# Designing a helical minibinder against RelE

The site on RelE, an addiction module toxin from Bifidobacterium eulemuris, posed a problem of mixed chemistry. Hydrophobic side chains on its helices and strands lay among arginines, so a binder had to cover greasy surface while accommodating charges that are costly to strip of water.

Target sequence: MVEVRFTPEFSADLARLSRWRVDYAREVRDVVADFLATDGCVPDSYGPHVLNKPGGCYNGCVEFHMGDDDVLVLYWRGRGFVRMVRICSHAELSACRFGVEWPRGDSANK

Starting binder, 74 residues: MKEELAERVVDKVFRVLFENFDSEIIFGLAEFMEELAKYGSDPEAAYKELKKAFKKNGVEFPEELEDFFKRLLQ

Co-folded model of the target and the binder:
Amino acid sequence: MVEVRFTPEFSADLARLSRWRVDYAREVRDVVADFLATDGCVPDSYGPHVLNKPGGCYNGCVEFHMGDDDVLVLYWRGRGFVRMVRICSHAELSACRFGVEWPRGDSANK
Amino acid sequence: MKEELAERVVDKVFRVLFENFDSEIIFGLAEFMEELAKYGSDPEAAYKELKKAFKKNGVEFPEELEDFFKRLLQ
Repeated sequence: MVEVRFTPEFSADLARLSRWRVDYAREVRDVVADFLATDGCVPDSYGPHVLNKPGGCYNGCVEFHMGDDDVLVLYWRGRGFVRMVRICSHAELSACRFGVEWPRGDSANK
Repeated sequence: MKEELAERVVDKVFRVLFENFDSEIIFGLAEFMEELAKYGSDPEAAYKELKKAFKKNGVEFPEELEDFFKRLLQ
């Protein structure tokens, strides 16, 4: 078992995600319980990789995504623990700016 | 520090929620999850609002959280 830690930023991100797409918020909760808390990592189908962009925020975190939509989950892998860091869009991560509502990043709402 | 207290409260509450409750209950408390980061530096307010949220959703307040807040509010 792997200890899972949470942050105020992740809490707010999960809440705003649940208001927009509760199905994605539910999947995030399930991924934490089924994979992160047990294995400390996620299946390859979620596309996990370590952030390392020059000038980027959250470098060193692992990023993975939900399906085909623009929902990224960030966690830090420590020794014997993971820390849930953020849930955001690609645009938010690139800008390093995070809003109080889920950015309506699908083409219909921008 | 206020920041450290907020992190401790959020971490403890989320760990208890994720360990003990199904998604339907957790996200039925979603309004409170958004507020939790705000109240983390004021554990008395966090305790009060969290108890209200559990009562509103018909869920008994977990003993583990009761004990946690008791220690913080001593």

Nothing was measured in a lab; every structure and outcome here was computed. The binder met the site with two helices and the loop between them. Each candidate changed binder residues in the best design so far, the incumbent, and was compared with it.

## 1. Positions 14, 15 and 26

The first candidate put tyrosine in place of Phe14, alanine in place of Arg15 and threonine in place of Ile26. Phe14 had packed against target Phe6 and Ser11, Arg15 had touched target Phe6 and paired with Glu3, and Ile26 had grazed target Arg29. The combination was predicted to diminish binding sharply, and no reliable complex emerged. Losing the salt bridge may have mattered, but no single change could be blamed.

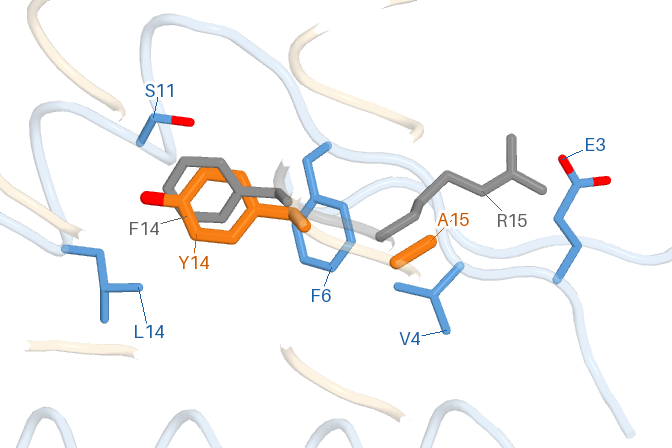
Tyrosine at 14 and alanine at 15 near target Glu3, Phe6 and Ser11, with old side chains gray, new ones orange and target residues blue. Each close-up shows one of several predicted models, with close polar atoms joined by dashes; the description keeps to bonds found in a majority of the models.

## 2. Position 18

Tyrosine went in place of Phe18, which lay against target Phe6, Leu14, Arg29 and Val32, its backbone hydrogen-bonded to Arg29. A large drop in affinity was expected, and the binder could not be placed with confidence. The added hydroxyl probably found no partner in this mostly hydrophobic pocket.

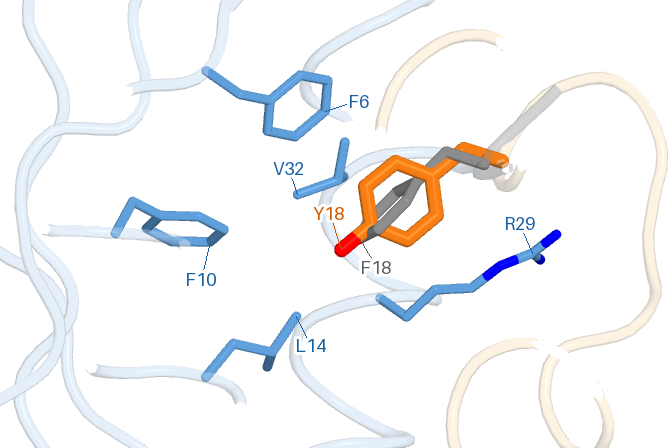
Tyrosine at 18, laid onto the incumbent's pose, near target Phe6, Leu14, Arg29 and Val32.

## 3. Position 10

This candidate had glutamine in place of Val10, a first-helix residue resting on target Thr7 and Pro8. It was predicted to diminish binding greatly. The model gave no trustworthy arrangement, perhaps because a long, flexible amide fitted poorly where a compact, branched side chain had sat.

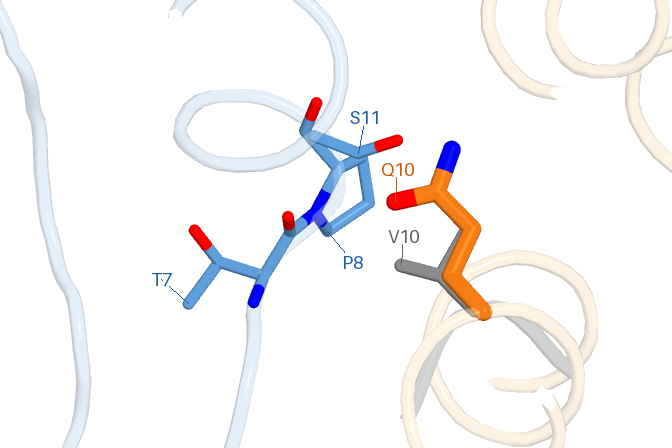
Glutamine at 10, overlaid on the incumbent's pose, beside target Thr7 and Pro8.

## 4. Position 19

Glutamine was tried in place of Glu19, a first-helix residue without steady target contact. The change was expected to enhance affinity and was carried forward.

Gln19 made no lasting contact either. Elsewhere, binder Glu24 paired with target Arg26, binder Ala30 reached target Ala15 and binder Glu31 met target Arg19, while binder Met33 lost its hold on target Ser11 and Ala15. Removing a charge may have shifted the helices, though the contacts did not show how.

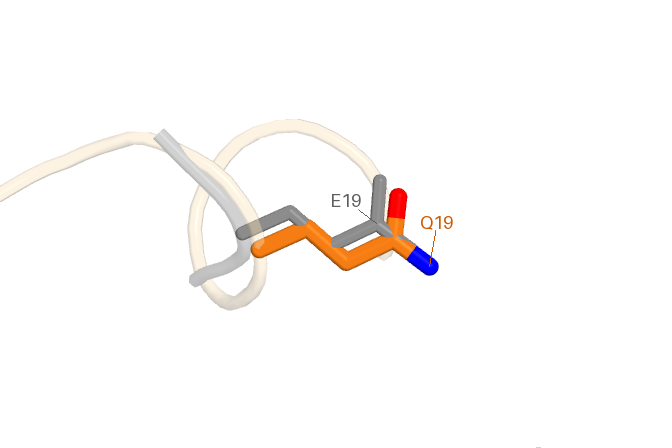
Glutamine at 19, with no target residue close enough to draw.

## 5. Position 14

Here arginine stood in place of Phe14, the ring against target Phe6 and Ser11. Binding was predicted to diminish steeply, with no dependable pose. A charged group beside the target's aromatic ring would probably have lost water without compensation.

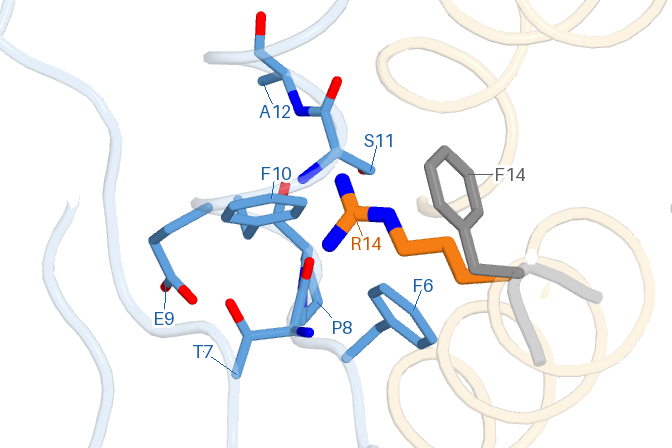
Arginine at 14, laid onto the incumbent's pose, near target Phe6 and Ser11.

## 6. Positions 23, 27 and 34

The second helix received aspartate in place of Ser23, methionine in place of Phe27 and arginine in place of Glu34. Ser23 had brushed target Arg26 and Arg29, while Phe27 had covered target Leu14, Ser18, Val22, Ala25 and Arg26. Glu34 had touched target Ala12 and Ala15 and paired with Arg19.

Together they were expected to reduce affinity severely, and no convincing complex formed. Repulsion between the new arginine and target Arg19 was a plausible cause, but was not isolated.

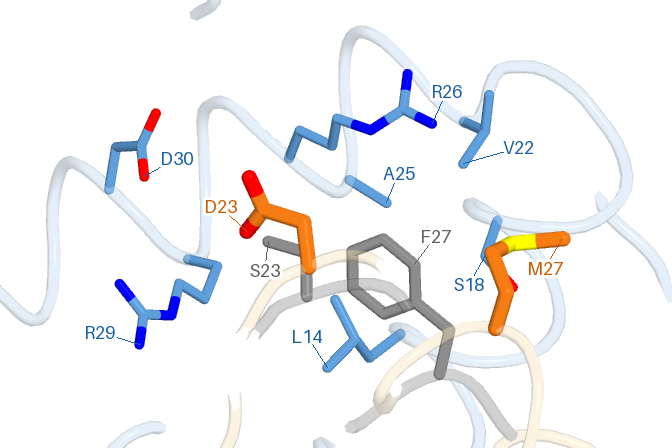
Aspartate at 23 and methionine at 27, overlaid on the incumbent's pose, near target Ser18, Val22, Arg26 and Arg29.

## 7. Position 33

Tyrosine was put in place of Met33, which by then only skimmed target Ser11. This was predicted to diminish binding by a wide margin. Tyr33 also just skimmed that serine, while the salt bridges from binder Glu24 and Glu31 to target Arg26 and Arg19 disappeared. The rigid ring may have displaced the second helix.

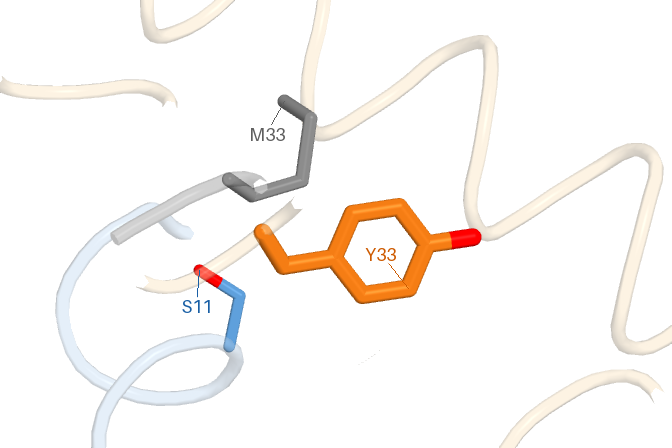
Tyrosine at 33 beside target Ser11.

## 8. Position 34

The next candidate had histidine in place of Glu34, the acid that touched target Ala12 and Ala15 and paired with Arg19. It was expected to reduce affinity greatly, and its placement was uncertain. Histidine, like arginine before it, offered no negative charge, suggesting that the salt bridge mattered.

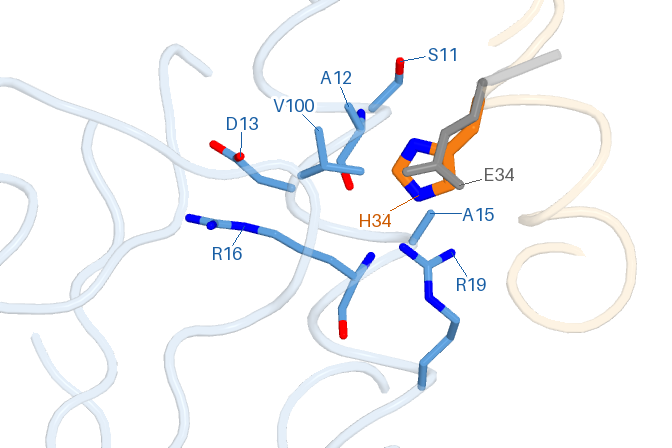
Histidine at 34, laid onto the incumbent's pose, near target Ala12, Ala15 and Arg19.

## 9. Positions 15, 26 and 31

This candidate combined glutamine in place of Arg15, valine in place of Ile26 and glycine in place of Glu31. Arg15 had touched target Phe6 and paired with Glu3, Ile26 had leaned on target Arg29, and Glu31 had paired with target Arg19. A heavy loss of binding was predicted, without a credible pose. The removed charges or glycine's tendency to loosen helices could have been responsible.

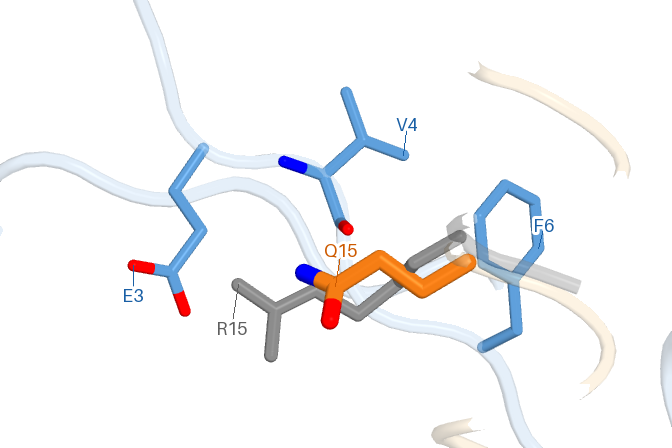
Glutamine at 15, overlaid on the incumbent's pose, near target Glu3, Val4 and Phe6.

## 10. Position 27

Histidine went in place of Phe27, which spanned target Leu14, Ser18, Val22, Ala25 and Arg26. Affinity was expected to fall sharply, and the model settled on no reliable complex. A polar ring was presumably a poor cover for this largely nonpolar patch.

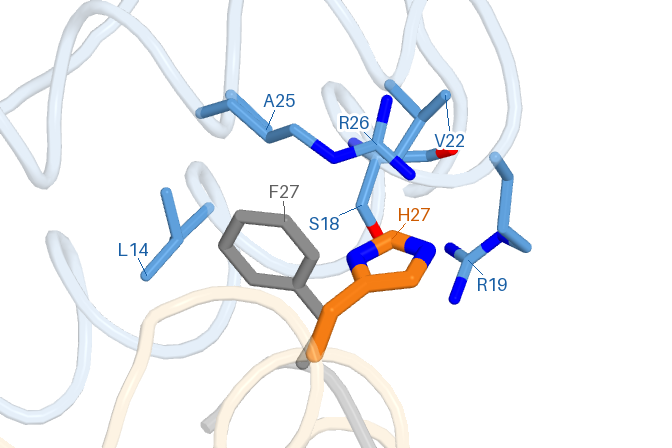
Histidine at 27, laid onto the incumbent's pose, near target Leu14, Ser18, Val22 and Arg26.

## 11. Positions 11, 14 and 23

The changes were serine in place of Asp11, leucine in place of Phe14 and glutamate in place of Ser23. Asp11 had hydrogen-bonded to the backbone of target Phe6, Phe14 had packed against target Phe6 and Ser11, and Ser23 had grazed target Arg26 and Arg29. The set was predicted to boost binding and became the incumbent.

Binder Ser11 kept the hydrogen bond and touched target Arg5, and binder Leu14 stayed on target Phe6. Binder Glu23 and Glu7 formed salt bridges with target Arg26 and Arg83, respectively. Better charge pairing may have helped, though the credit could not be divided.

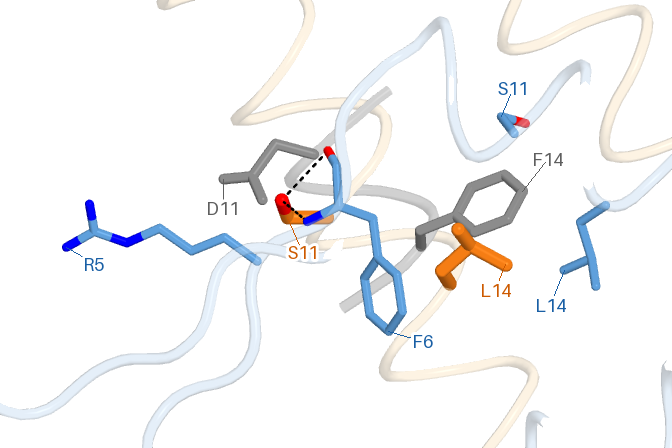
Serine at 11 and leucine at 14 near target Arg5, Phe6 and Ser11.

## 12. Positions 10, 24 and 27

Next came threonine in place of Val10, glutamine in place of Glu24 and leucine in place of Phe27. Val10 had rested on target Phe6 and Pro8; in this incumbent, neither Glu24 nor Phe27 touched the target steadily. The combination was expected to enhance affinity, and all three changes were kept.

Thr10 packed against target Phe6 and Thr7, Leu27 reached target Ser18 and Val22, and Gln24 stayed uninvolved. Threonine preserved valine's branched shape and leucine restored nonpolar contact, so either might have contributed.

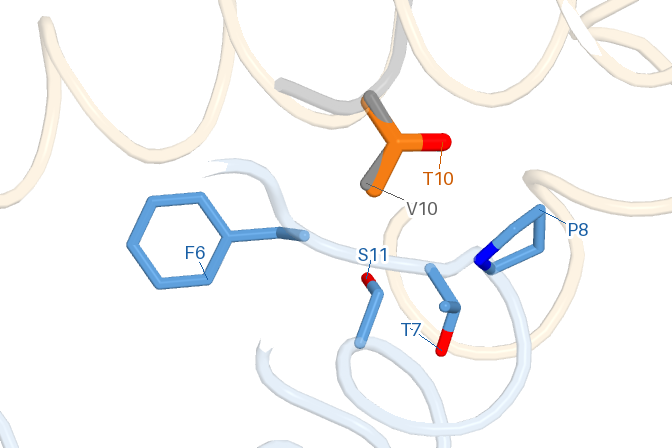
Threonine at 10 near target Phe6, Thr7 and Pro8.

## 13. Position 31

Aspartate was tried in place of Glu31, which no longer had a steady target partner. The change was predicted to boost binding and joined the incumbent. Asp31 formed a salt bridge with target Arg19, and binder Ile26 settled against target Leu14 and Arg29. The shorter acid probably held its charge in a more suitable spot.

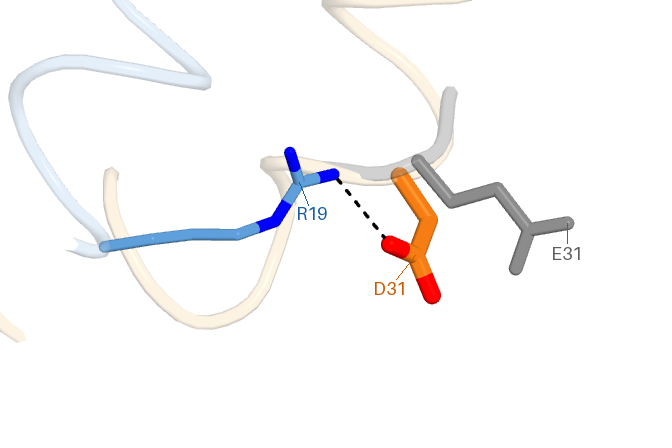
Aspartate at 31 beside target Arg19.

## 14. Position 33

Tyrosine in place of Met33 returned in a new setting. Methionine now packed against target Ser11, Leu14 and Ala15, with a backbone hydrogen bond to that serine. The change was expected to reduce affinity substantially.

Tyr33 kept most of those contacts, but binder Ile26 left target Leu14, binder Leu27 left target Arg19, and binder Ala30 lost its backbone hydrogen bond to that arginine. Again the ring seemed to unsettle the helix.

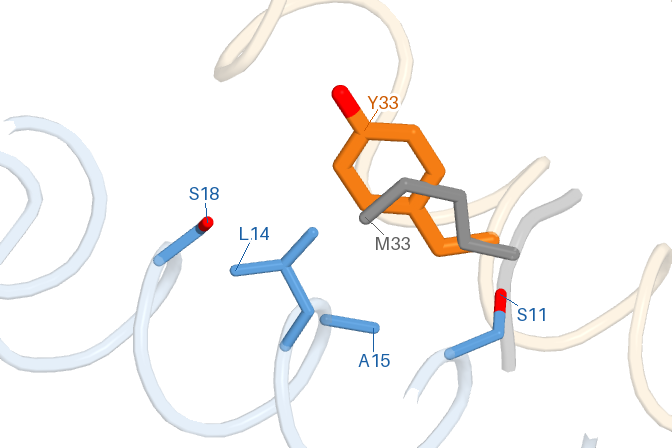
Tyrosine at 33 near target Ser11, Leu14 and Ala15.

## 15. Position 26

Phenylalanine stood in place of Ile26, which touched target Leu14 and Arg29. This was predicted to diminish binding. Phe26 kept target Leu14 but traded Arg29 for Ala25, while the neighboring binder loop rearranged its contacts and binder Leu27 lost target Arg19. The extra bulk may have disturbed the fit.

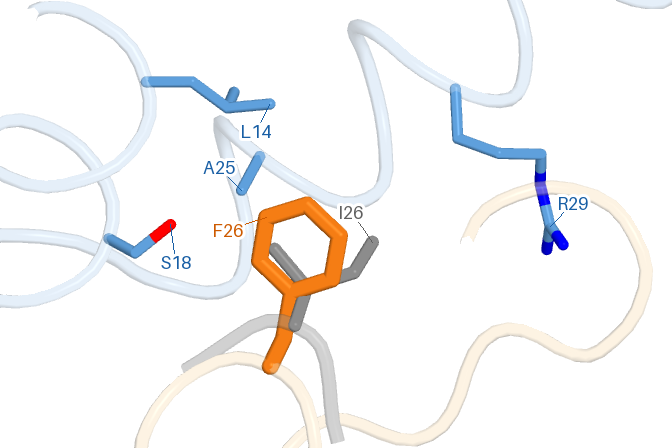
Phenylalanine at 26 near target Leu14, Ala25 and Arg29.

## 16. Positions 18, 26 and 33

This candidate had isoleucine in place of Phe18, phenylalanine in place of Ile26 and tyrosine in place of Met33. Phe18 had nestled among target Phe6, Leu14, Val28, Arg29 and Val32. Ile26 had touched target Leu14 and Arg29, and Met33 target Ser11, Leu14 and Ala15. A large reduction in affinity was expected.

Ile18 reached only target Phe6 and Arg29, Phe26 again shifted to target Ala25, and Tyr33 added a hydrogen bond to target Ser18. Both aromatic changes had already fared poorly alone, so isoleucine's share was unclear.

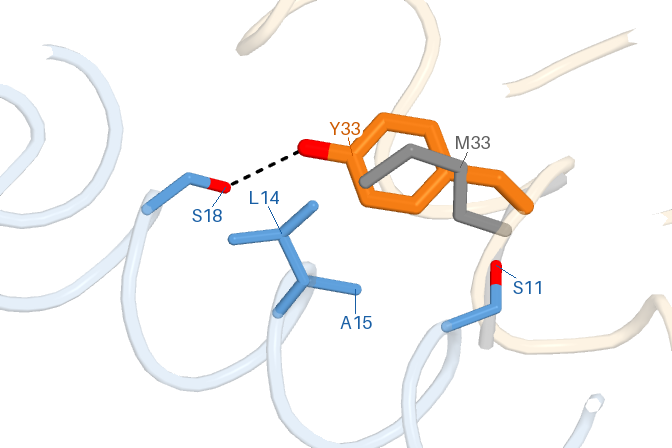
Tyrosine at 33 near target Ser11, Leu14, Ala15 and Ser18.

## 17. Position 12

Phenylalanine went in place of Lys12, a first-helix residue with no lasting target contact. Predicted binding was essentially unchanged, and the incumbent stayed. Phe12 found no partner either, and gains and losses elsewhere apparently balanced out.

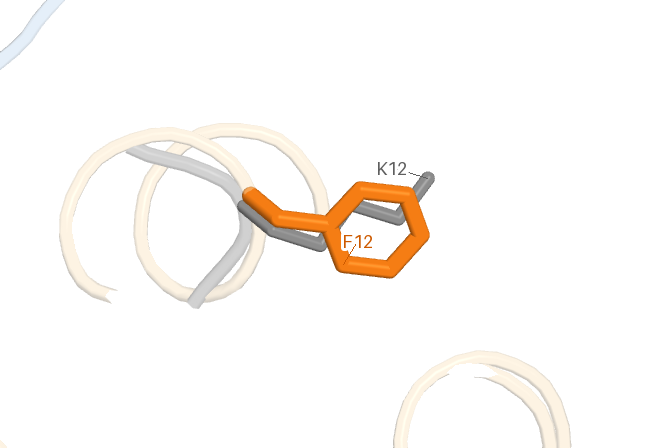
Phenylalanine at 12, with no target residue near enough to show.

## 18. Positions 18, 21 and 33

The changes were isoleucine in place of Phe18, leucine in place of Phe21 and tyrosine in place of Met33. Phe18 had filled the pocket around target Phe6 and Val32, the backbone of loop residue Phe21 had hydrogen-bonded to target Arg29, and Met33 had lain on target Ser11, Leu14 and Ala15. The set was predicted to diminish binding greatly.

Ile18 missed target Leu14 and Val28, Leu21 made no steady contact, and binder Arg15 lost its salt bridge to target Glu3. Tyr33 kept most of methionine's contacts, yet its earlier showing meant it could have explained the drop alone.

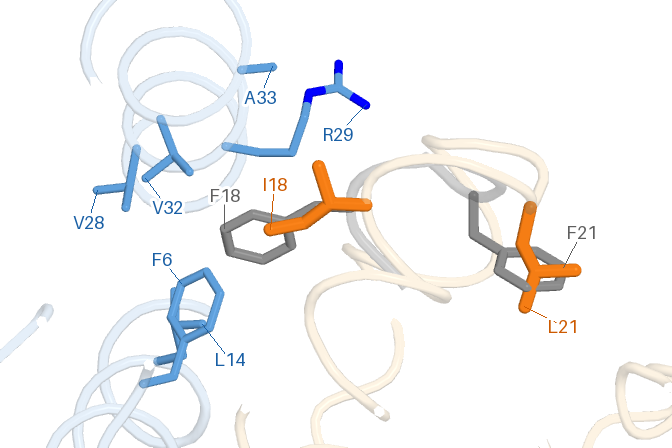
Isoleucine at 18 and leucine at 21 near target Phe6, Leu14, Arg29 and Val32.

## What this target wants from a binder

Candidate 13 was the best overall, with a confidently modelled interface and far stronger predicted binding than the start.

Final sequence: MKEELAERVTSKVLRVLFQNFDEQIILGLADFMEELAKYGSDPEAAYKELKKAFKKNGVEFPEELEDFFKRLLQ

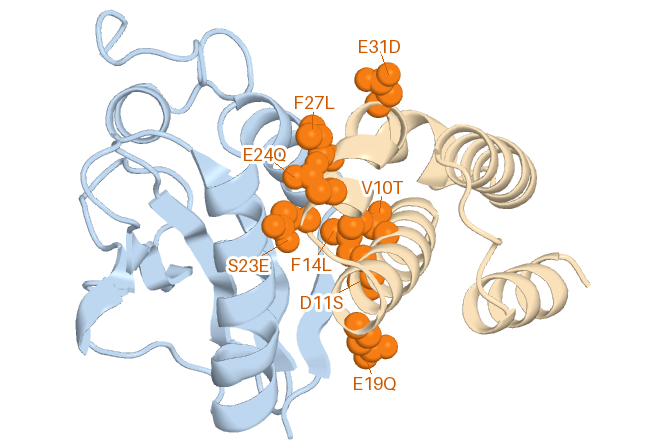
The final complex, with the target pale blue, the binder pale orange and side chains that differ from the start as orange spheres.

The predictions favored a hydrophobic center: binder Phe18 in the pocket around target Phe6, Leu14 and Val32, supported by binder Leu14, Ile26, Leu27 and Met33. They also favored compact side chains at binder positions 10 and 11, with serine at 11 hydrogen-bonding to the backbone of target Phe6. The leucines, Thr10 and Ser11 arrived in combinations, so their individual value remained uncertain.

Around that center, the favored design matched charges. Binder Asp31 and Glu34 paired with target Arg19, binder Glu23 with target Arg26, binder Glu7 with target Arg83, and binder Arg15 with target Glu3. Away from direct contact, neutral glutamine was preferred to glutamate at binder position 19.

On the binder, the predictions argued against a hydroxyl on the ring at 18, arginine at 14, a long amide at 10, histidine at 27, bulky rings at 26 or 33, and giving up the acid at 34.